Student: The surface this minibinder covers on dihydroneopterin aldolase from Bacteroidota takes in a short helix, nearby strand residues and a proline-containing loop.

The target sequence is: MLTVHLKAIRCIAHHGIFTEEKILGNEYEVDIYIQCTTKTGIIQHLSETIDYATVYQLLQERMKKPTPLLETIASDFSYMILQHFPLANSIRFSIHKMHPPIEGLVGQVGVIFELDRSQLNH

The 70-residue starting binder is: MTVAEALARLARMFDAAERAGSAGEQRRLVQETYQFAKRAYRELPEEDKPEFAAGFRELQREFYEWLARQ

The predicted pose of the binder on its target:
């Protein structure tokens, strides 16, 4: 069993429901963990694993589409990854808004979405 | 407050974040910078908002380019 992960990815995007967020943008931090089935033995070929460069490219493309809810991003990206990579059994996707527009809040807000391949038929 | 004054303050706030002594302090200072930027955007006259947004995006770009080099 192999888990491919992309951790602490930082990017600027224009998600959110407030006008200020959509115009000024915000900083996001993303963590992605993809569990996949591997053959027995040593993994030697890209076709036997998940290409994290492709995962990053897909993330960059997704983040360019302004979206009101982080839950929507987390869920639709997770479904897309499982559909794109047949080897993927499950994904854990975490996205945090680094500077939430909540007066007085010190910290970040975000969501974690988990999806298993068995859920794709729902 | 004028657009020039708001952007000058934002530039100083990003500069302070660059000089922060720890990653935690830097995150806090950047958070304060974003909170001020959003407040200034709401309070500026509508005719001034495009200039402010463009200026903020430039400061934001400069900061994250600096951060990537660290």
């Amino acid at each position: 069993m192999l888990t491919v992960h992309l951790k602490a990815i930082r990017c600027i995007a224009h998600h959110g429901i407030f006008t200020e967020e959509k115009i000024l943008g915000n900083e996001y931090e993303v963590d992605i963990y993809i569990q996949c089935t591997t053959k027995t033995g040593i993994i030697q070929h890209l076709s036997e694993t998940i290409d994290y460069a492709t995962v990053y490219q897909l993330l960059q493309e997704r983040m360019k589409k302004p979206t009101p809810l982080l839950e929507t991003i987390a869920s639709d990206f997770s479904y897309m990854i499982l559909q794109h990579f047949p080897l993927a059994n499950s994904i854990r996707f975490s996205i945090h808004k680094m500077h939430p527009p909540i007066e007085g809040l010190v910290g970040q807000v975000g969501v974690i979405f988990e999806l298993d391949r068995s859920q794709l038929n729902h | 407050m004028t657009v020039a004054e708001a952007l000058a303050r934002l530039a100083r706030m990003f500069d302070a974040a660059e000089r922060a002594g720890s990653a935690g302090e830097q995150r806090r200072l950047v958070q304060e910078t974003y909170q001020f930027a959003k407040r200034a955007y709401r309070e500026l006259p509508e005719e001034d908002k495009p200039e402010f947004a463009a200026g903020f995006r430039e400061l934001q770009r400069e900061f994250y380019e600096w951060l990537a080099r660290q």

How do they meet?

Tutor: All structures and effects here come from a model's predictions of the interface, with nothing measured. On binder helix 2, V30, Q31 and Y34 face the target's loop from H99 to G107, while K38, Y41 and R42 gather around target E20. On binder helix 3, F56 and R57 meet target L24 and I23, and Y64 reaches target I12 and E27.

Student: What does Y34K do on binder helix 2?

Tutor: The mutant ranks lower than the start. The tyrosine rests against target N26 and H99, and with lysine the binder cannot be placed reliably. Losing the ring probably matters, but there are no trustworthy new contacts to compare.

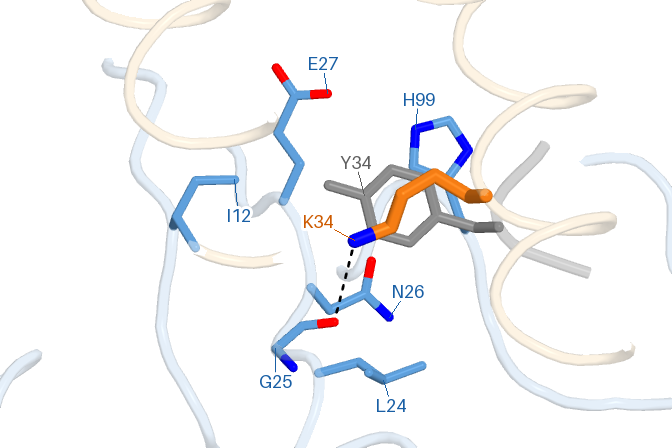
Binder Y34K is shown near target N26 and H99, with the old side chain gray, the new one orange and target residues blue. Each close-up shows one of several predicted models, with close polar atoms joined by dashes; only those that persist from model to model count as bonds in the text.

Student: And R42K, farther along that helix?

Tutor: The ranking hardly moves, so the start remains the running best. Arginine forms a salt bridge with target E20, whereas lysine only leans against it. That suggests the bridge contributes little.

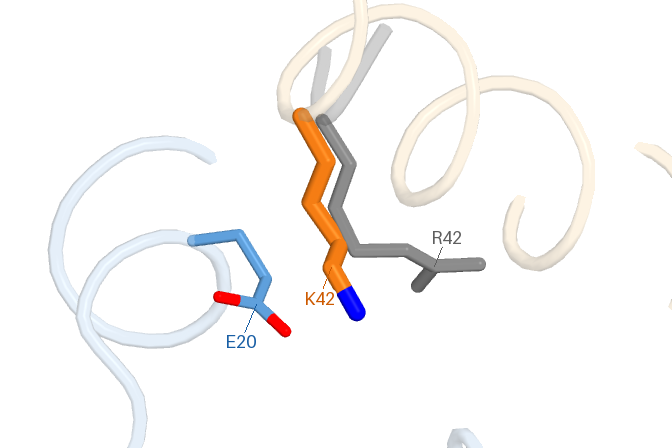
Binder R42K is shown beside target E20.

Student: How does Q31S, also on helix 2, fare?

Tutor: It is predicted to bind better and becomes the running best. Glutamine hydrogen-bonds to the backbone of target L105 and G107. Serine instead sits against target H99 and hydrogen-bonds to it, so a short polar side chain may fit this loop more comfortably.

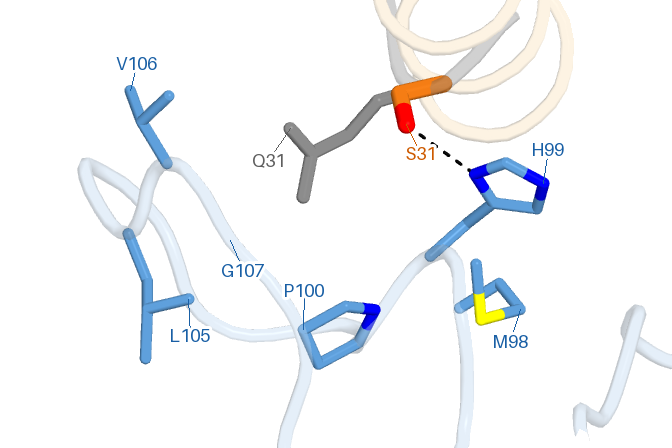
Binder Q31S is shown with target H99, L105 and G107.

Student: With S31 in place, what about R42Q?

Tutor: It ranks about the same and is not kept. Glutamine replaces the salt bridge to target E20 with a hydrogen bond, and binder K38 gains packing and a backbone hydrogen bond with target P101. These changes bring no net advantage.

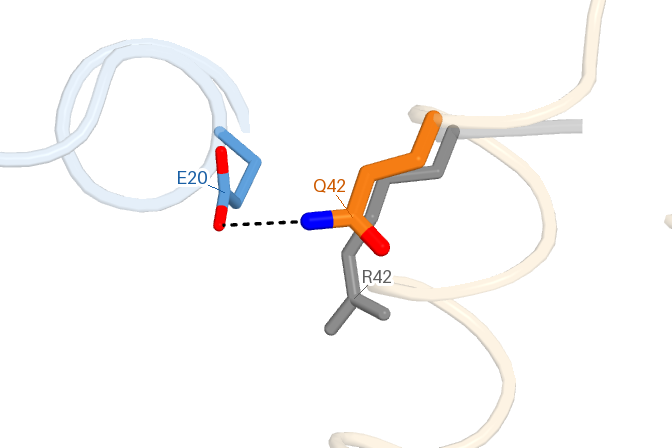
Binder R42Q appears next to target E20.

Student: What happens with F56Y on helix 3?

Tutor: Predicted binding is worse, so phenylalanine stays. Either ring lies against target L24, but in the mutant, binder Q60 loses its hydrogen bond to the L24 backbone and picks up contact with target I12. The added hydroxyl may be awkward in this nonpolar spot and disturb its neighbours.

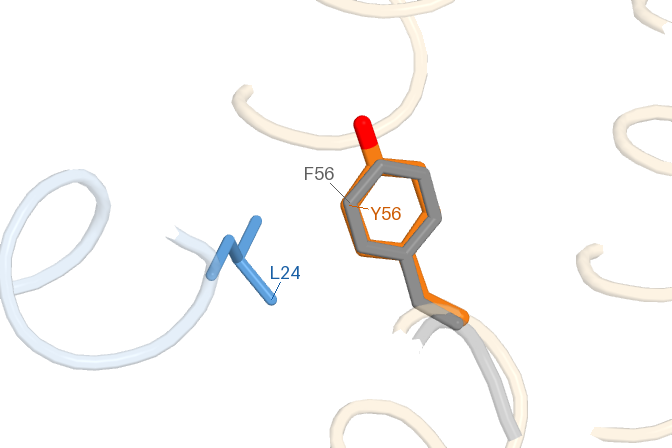
Binder F56Y is drawn with target L24.

Student: How does R42H compare?

Tutor: It comes out roughly level with the running best, which stands. Histidine touches target E20 and hydrogen-bonds to it in place of the salt bridge. Binder K38 gains contacts with target P101, and binder Y41 with target T19, without evident benefit.

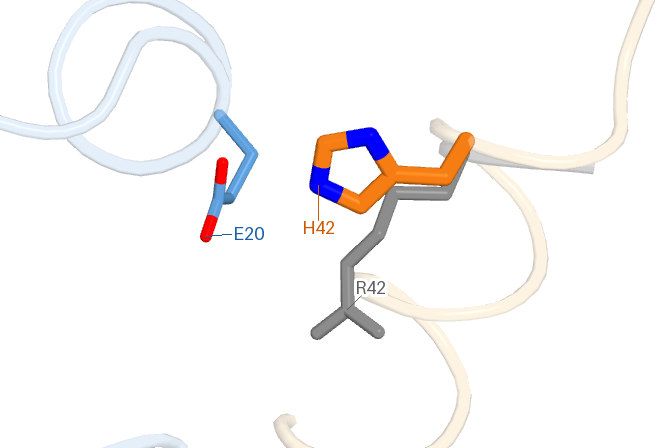
Binder R42H is shown alongside target E20.

Student: What about R57I on helix 3?

Tutor: This mutant ranks higher, and I57 joins S31 in the running best. Arginine hydrogen-bonds to the backbone of target I23 in the start, but has no consistent partner once S31 is present. Isoleucine only grazes target I23 and L24, while binder K38 gains contact with target E21 and binder Q60 with target I12. The benefit may therefore be indirect, through how the helices settle.

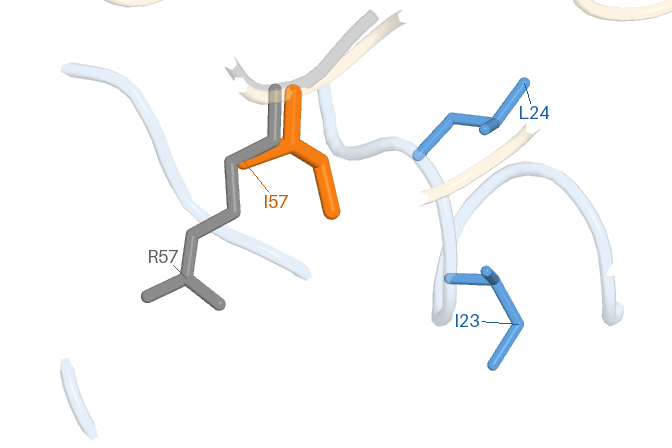
Binder R57I is shown near target I23 and L24.

Student: And K38Y, back on helix 2?

Tutor: It is predicted to bind far better and is carried forward. Lysine lies along target E20 and E21 and hydrogen-bonds to target N26. Tyrosine keeps those partners, adds packing against target L24 and P101, and hydrogen-bonds to the backbone of target G25. Its ring plausibly fills the space between the target's helix and loop while its hydroxyl satisfies polar groups. That seems more valuable than a positive charge, even beside glutamates.

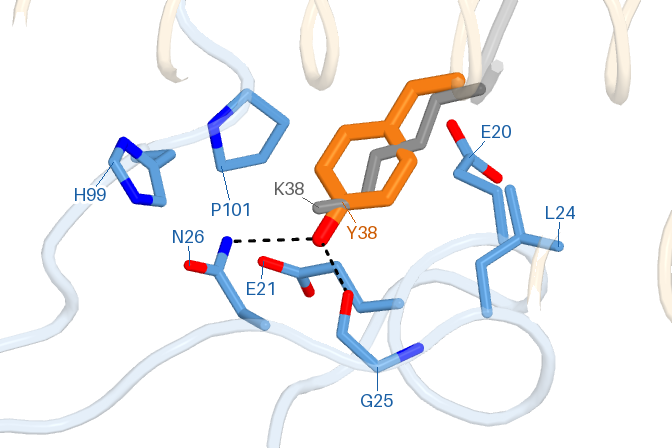
Binder K38Y is shown among target E20, E21, L24, G25, N26 and P101.

Student: What does Q60R do on helix 3?

Tutor: It leaves the ranking essentially unchanged, and glutamine stays. Both side chains touch target I12 and hydrogen-bond to the backbone of target L24. Each is flexible and can donate a hydrogen bond, which may make them interchangeable here. Binder F52 loses its contact with L24 at no apparent cost.

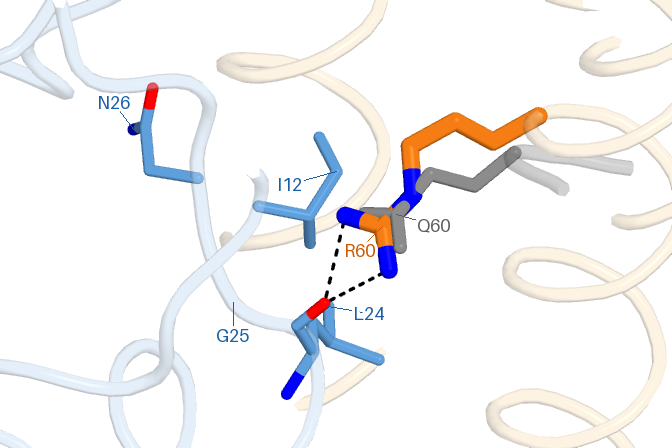
Binder Q60R is drawn with target I12 and L24.

Student: How does R42Q fare now that I57 and Y38 are present?

Tutor: Again it ranks about the same and is set aside. Glutamine stays against target E20, with a hydrogen bond replacing the salt bridge, and binder F52 slips off target L24. A neutral partner seems to serve E20 just as well.

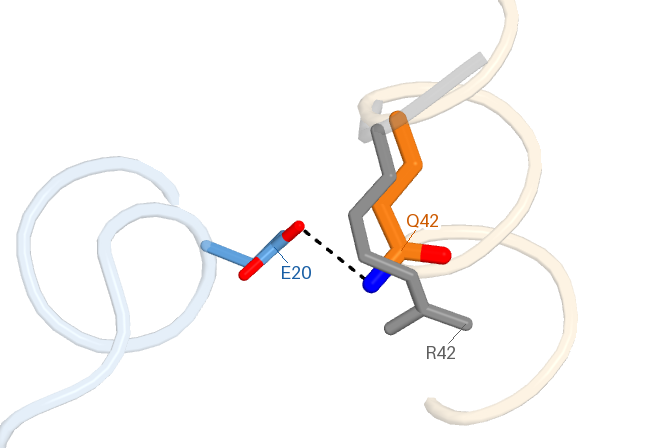
Binder R42Q is pictured with target E20.

Student: What about Q35R on helix 2?

Tutor: Predicted binding is much the same, so Q35 remains. Glutamine brushes target P100, I102 and L105, and arginine brushes target P100, P101 and L105. Neither engages the loop closely, which probably explains the indifference.

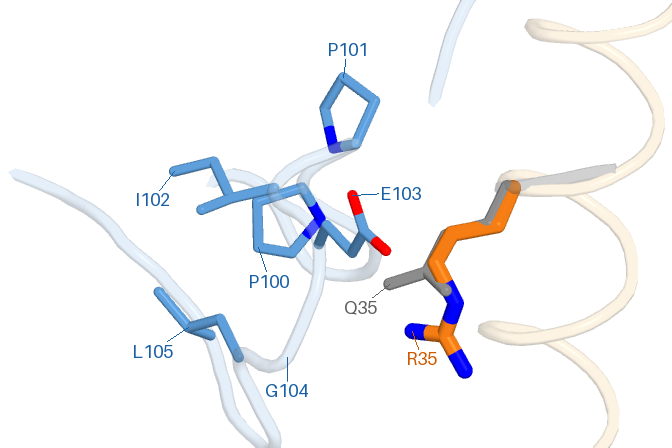
Binder Q35R is shown by target P100, P101, I102 and L105.

Student: And R39S, a turn farther on?

Tutor: The rank holds steady, and the mutation is not kept. Neither arginine nor serine makes a lasting contact with the target, so there seems little to gain or lose here. Binder F52 does lose touch with target L24.

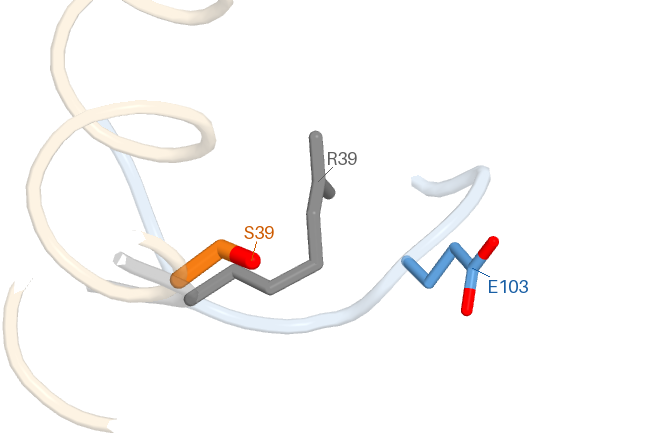
Binder R39S is shown with target E103.

Student: What is the effect of F56I on helix 3?

Tutor: The mutant ranks far lower and is dropped. Isoleucine still touches target L24, but binder F52 loses L24 and binder Q60 loses target I12. The F52 contact also disappears in neutral mutants, so it cannot readily explain the fall. Given the tyrosine result too, the position seems to need both the shape of phenylalanine and its wholly nonpolar ring.

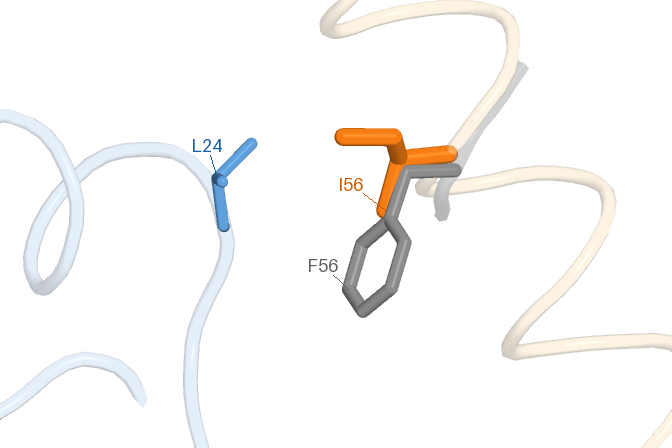
Binder F56I appears beside target L24.

Student: How about Q60W?

Tutor: It is predicted to bind worse, so glutamine is retained. Tryptophan keeps the contact with target I12 but loses the hydrogen bond to the backbone of target L24, which glutamine and arginine both make. Binder Y64 also comes off I12, and binder F52 off L24. The rigid ring may be unable to aim its donor and may crowd its neighbours.

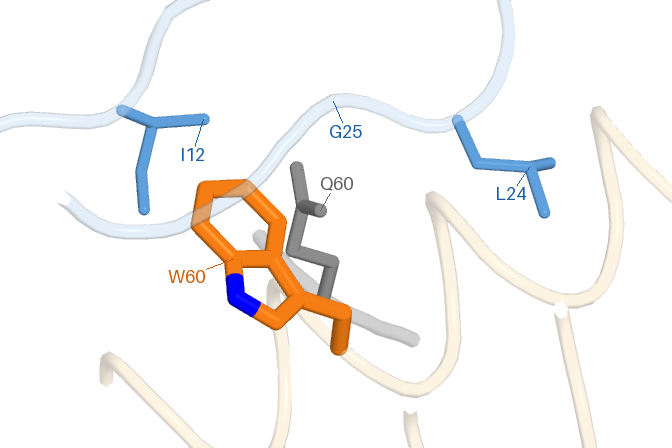
Binder Q60W is shown with target I12, L24 and G25.

Student: What does R42N give?

Tutor: There is no real change in rank, and arginine stays. The shorter asparagine hydrogen-bonds to target E20 without the packing or the salt bridge, suggesting that side-chain length matters little here.

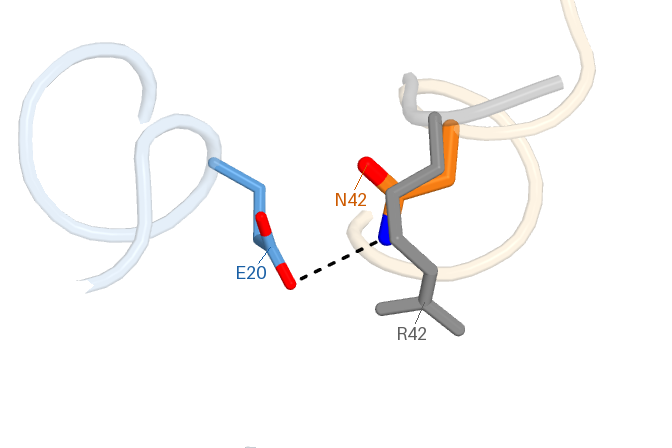
Binder R42N is drawn next to target E20.

Student: And Y34K on the current running best?

Tutor: Predicted binding is far worse, and Y34 stays. Lysine still reaches target H99 but loses the tyrosine's contact with target N26. Binder F52 and Q60 also lose their packing against target L24 and I12, respectively. A broad ring spanning N26 and H99 may steady the wider interface in a way a flexible chain cannot.

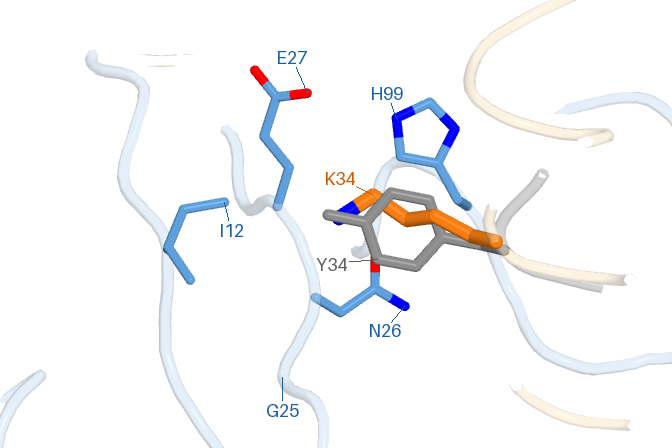
Binder Y34K is pictured with target I12, N26 and H99.

Student: How does Y38W compare?

Tutor: It ranks about level with tyrosine, which is kept. Tryptophan covers target E20, E21, L24 and P101 and also lies against target N26 and H99. It hydrogen-bonds to the H99 backbone instead of to target G25 and N26. Binder I57 gains contact with L24, but binder S31 loses H99 and binder Y34 loses N26. The gains and losses may cancel.

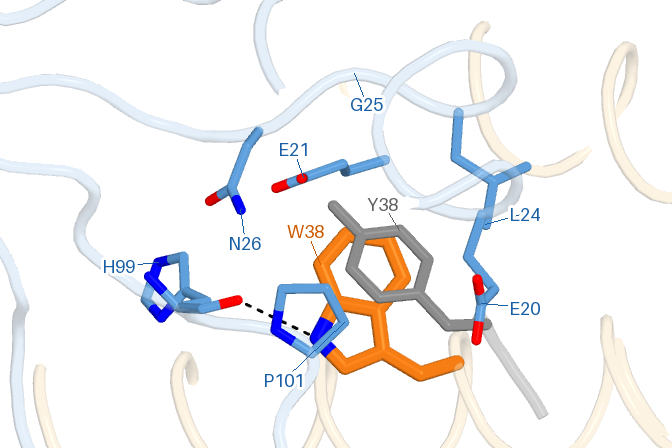
Binder Y38W is shown among target E20, E21, L24, N26, H99 and P101.

Student: What about I57M on helix 3?

Tutor: The two are predicted to bind about equally, so isoleucine remains. Both skim target I23 and L24, and methionine also just reaches target H14. With such light contact, the exact shape of a nonpolar side chain seems unimportant.

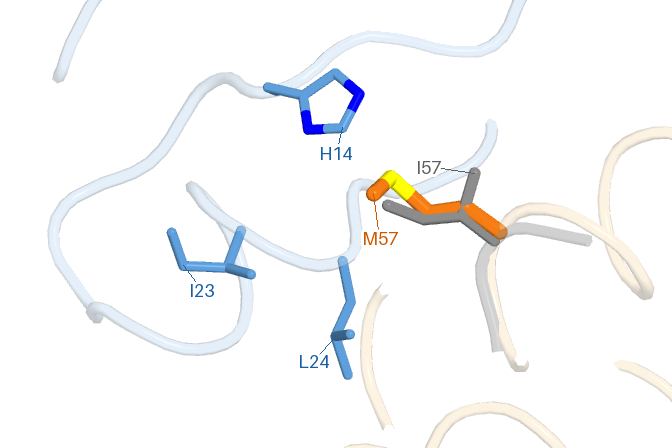
Binder I57M is shown near target H14, I23 and L24.

Student: Which design is best overall?

Tutor: The one carrying Q31S, K38Y and R57I ranks far higher than the start, and its interface is predicted with confidence.

Its sequence is: MTVAEALARLARMFDAAERAGSAGEQRRLVSETYQFAYRAYRELPEEDKPEFAAGFIELQREFYEWLARQ

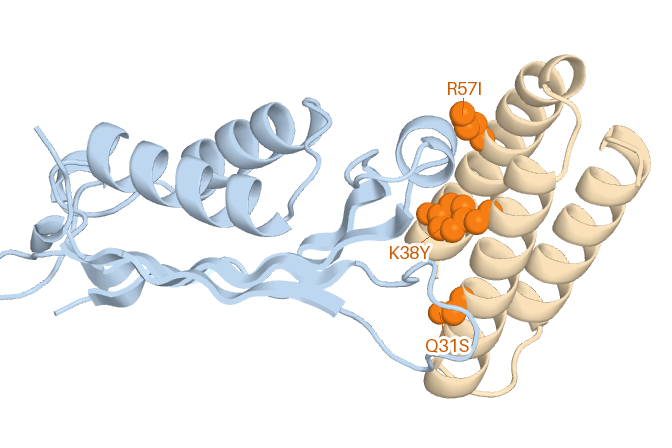
The whole final complex is shown with the target pale blue, the binder pale orange, and the side chains from Q31S, K38Y and R57I as orange spheres.

Student: So what does this target want from a binder?

Tutor: The predictions favor aromatic side chains at the heart of the interface. Binder position 38 suits tyrosine or tryptophan between the target's helix and loop, position 34 suits tyrosine against target N26 and H99, and position 56 suits phenylalanine against target L24.

Around these, they favor a small serine at binder position 31 beside target H99, and a flexible hydrogen-bond donor, glutamine or arginine, at 60 for the target's L24 backbone. Nonpolar isoleucine or methionine suits 57. Binder V30, Y41 and Y64 also contact the target, though their preferences are untested.

The substitutions to avoid in the binder are lysine at 34, tyrosine or isoleucine at 56, and tryptophan at 60. Changing the charge at 35, 39 or 42 makes little predicted difference, even when it removes the salt bridge to target E20, so close packing and well-placed hydrogen bonds appear to matter more on this surface.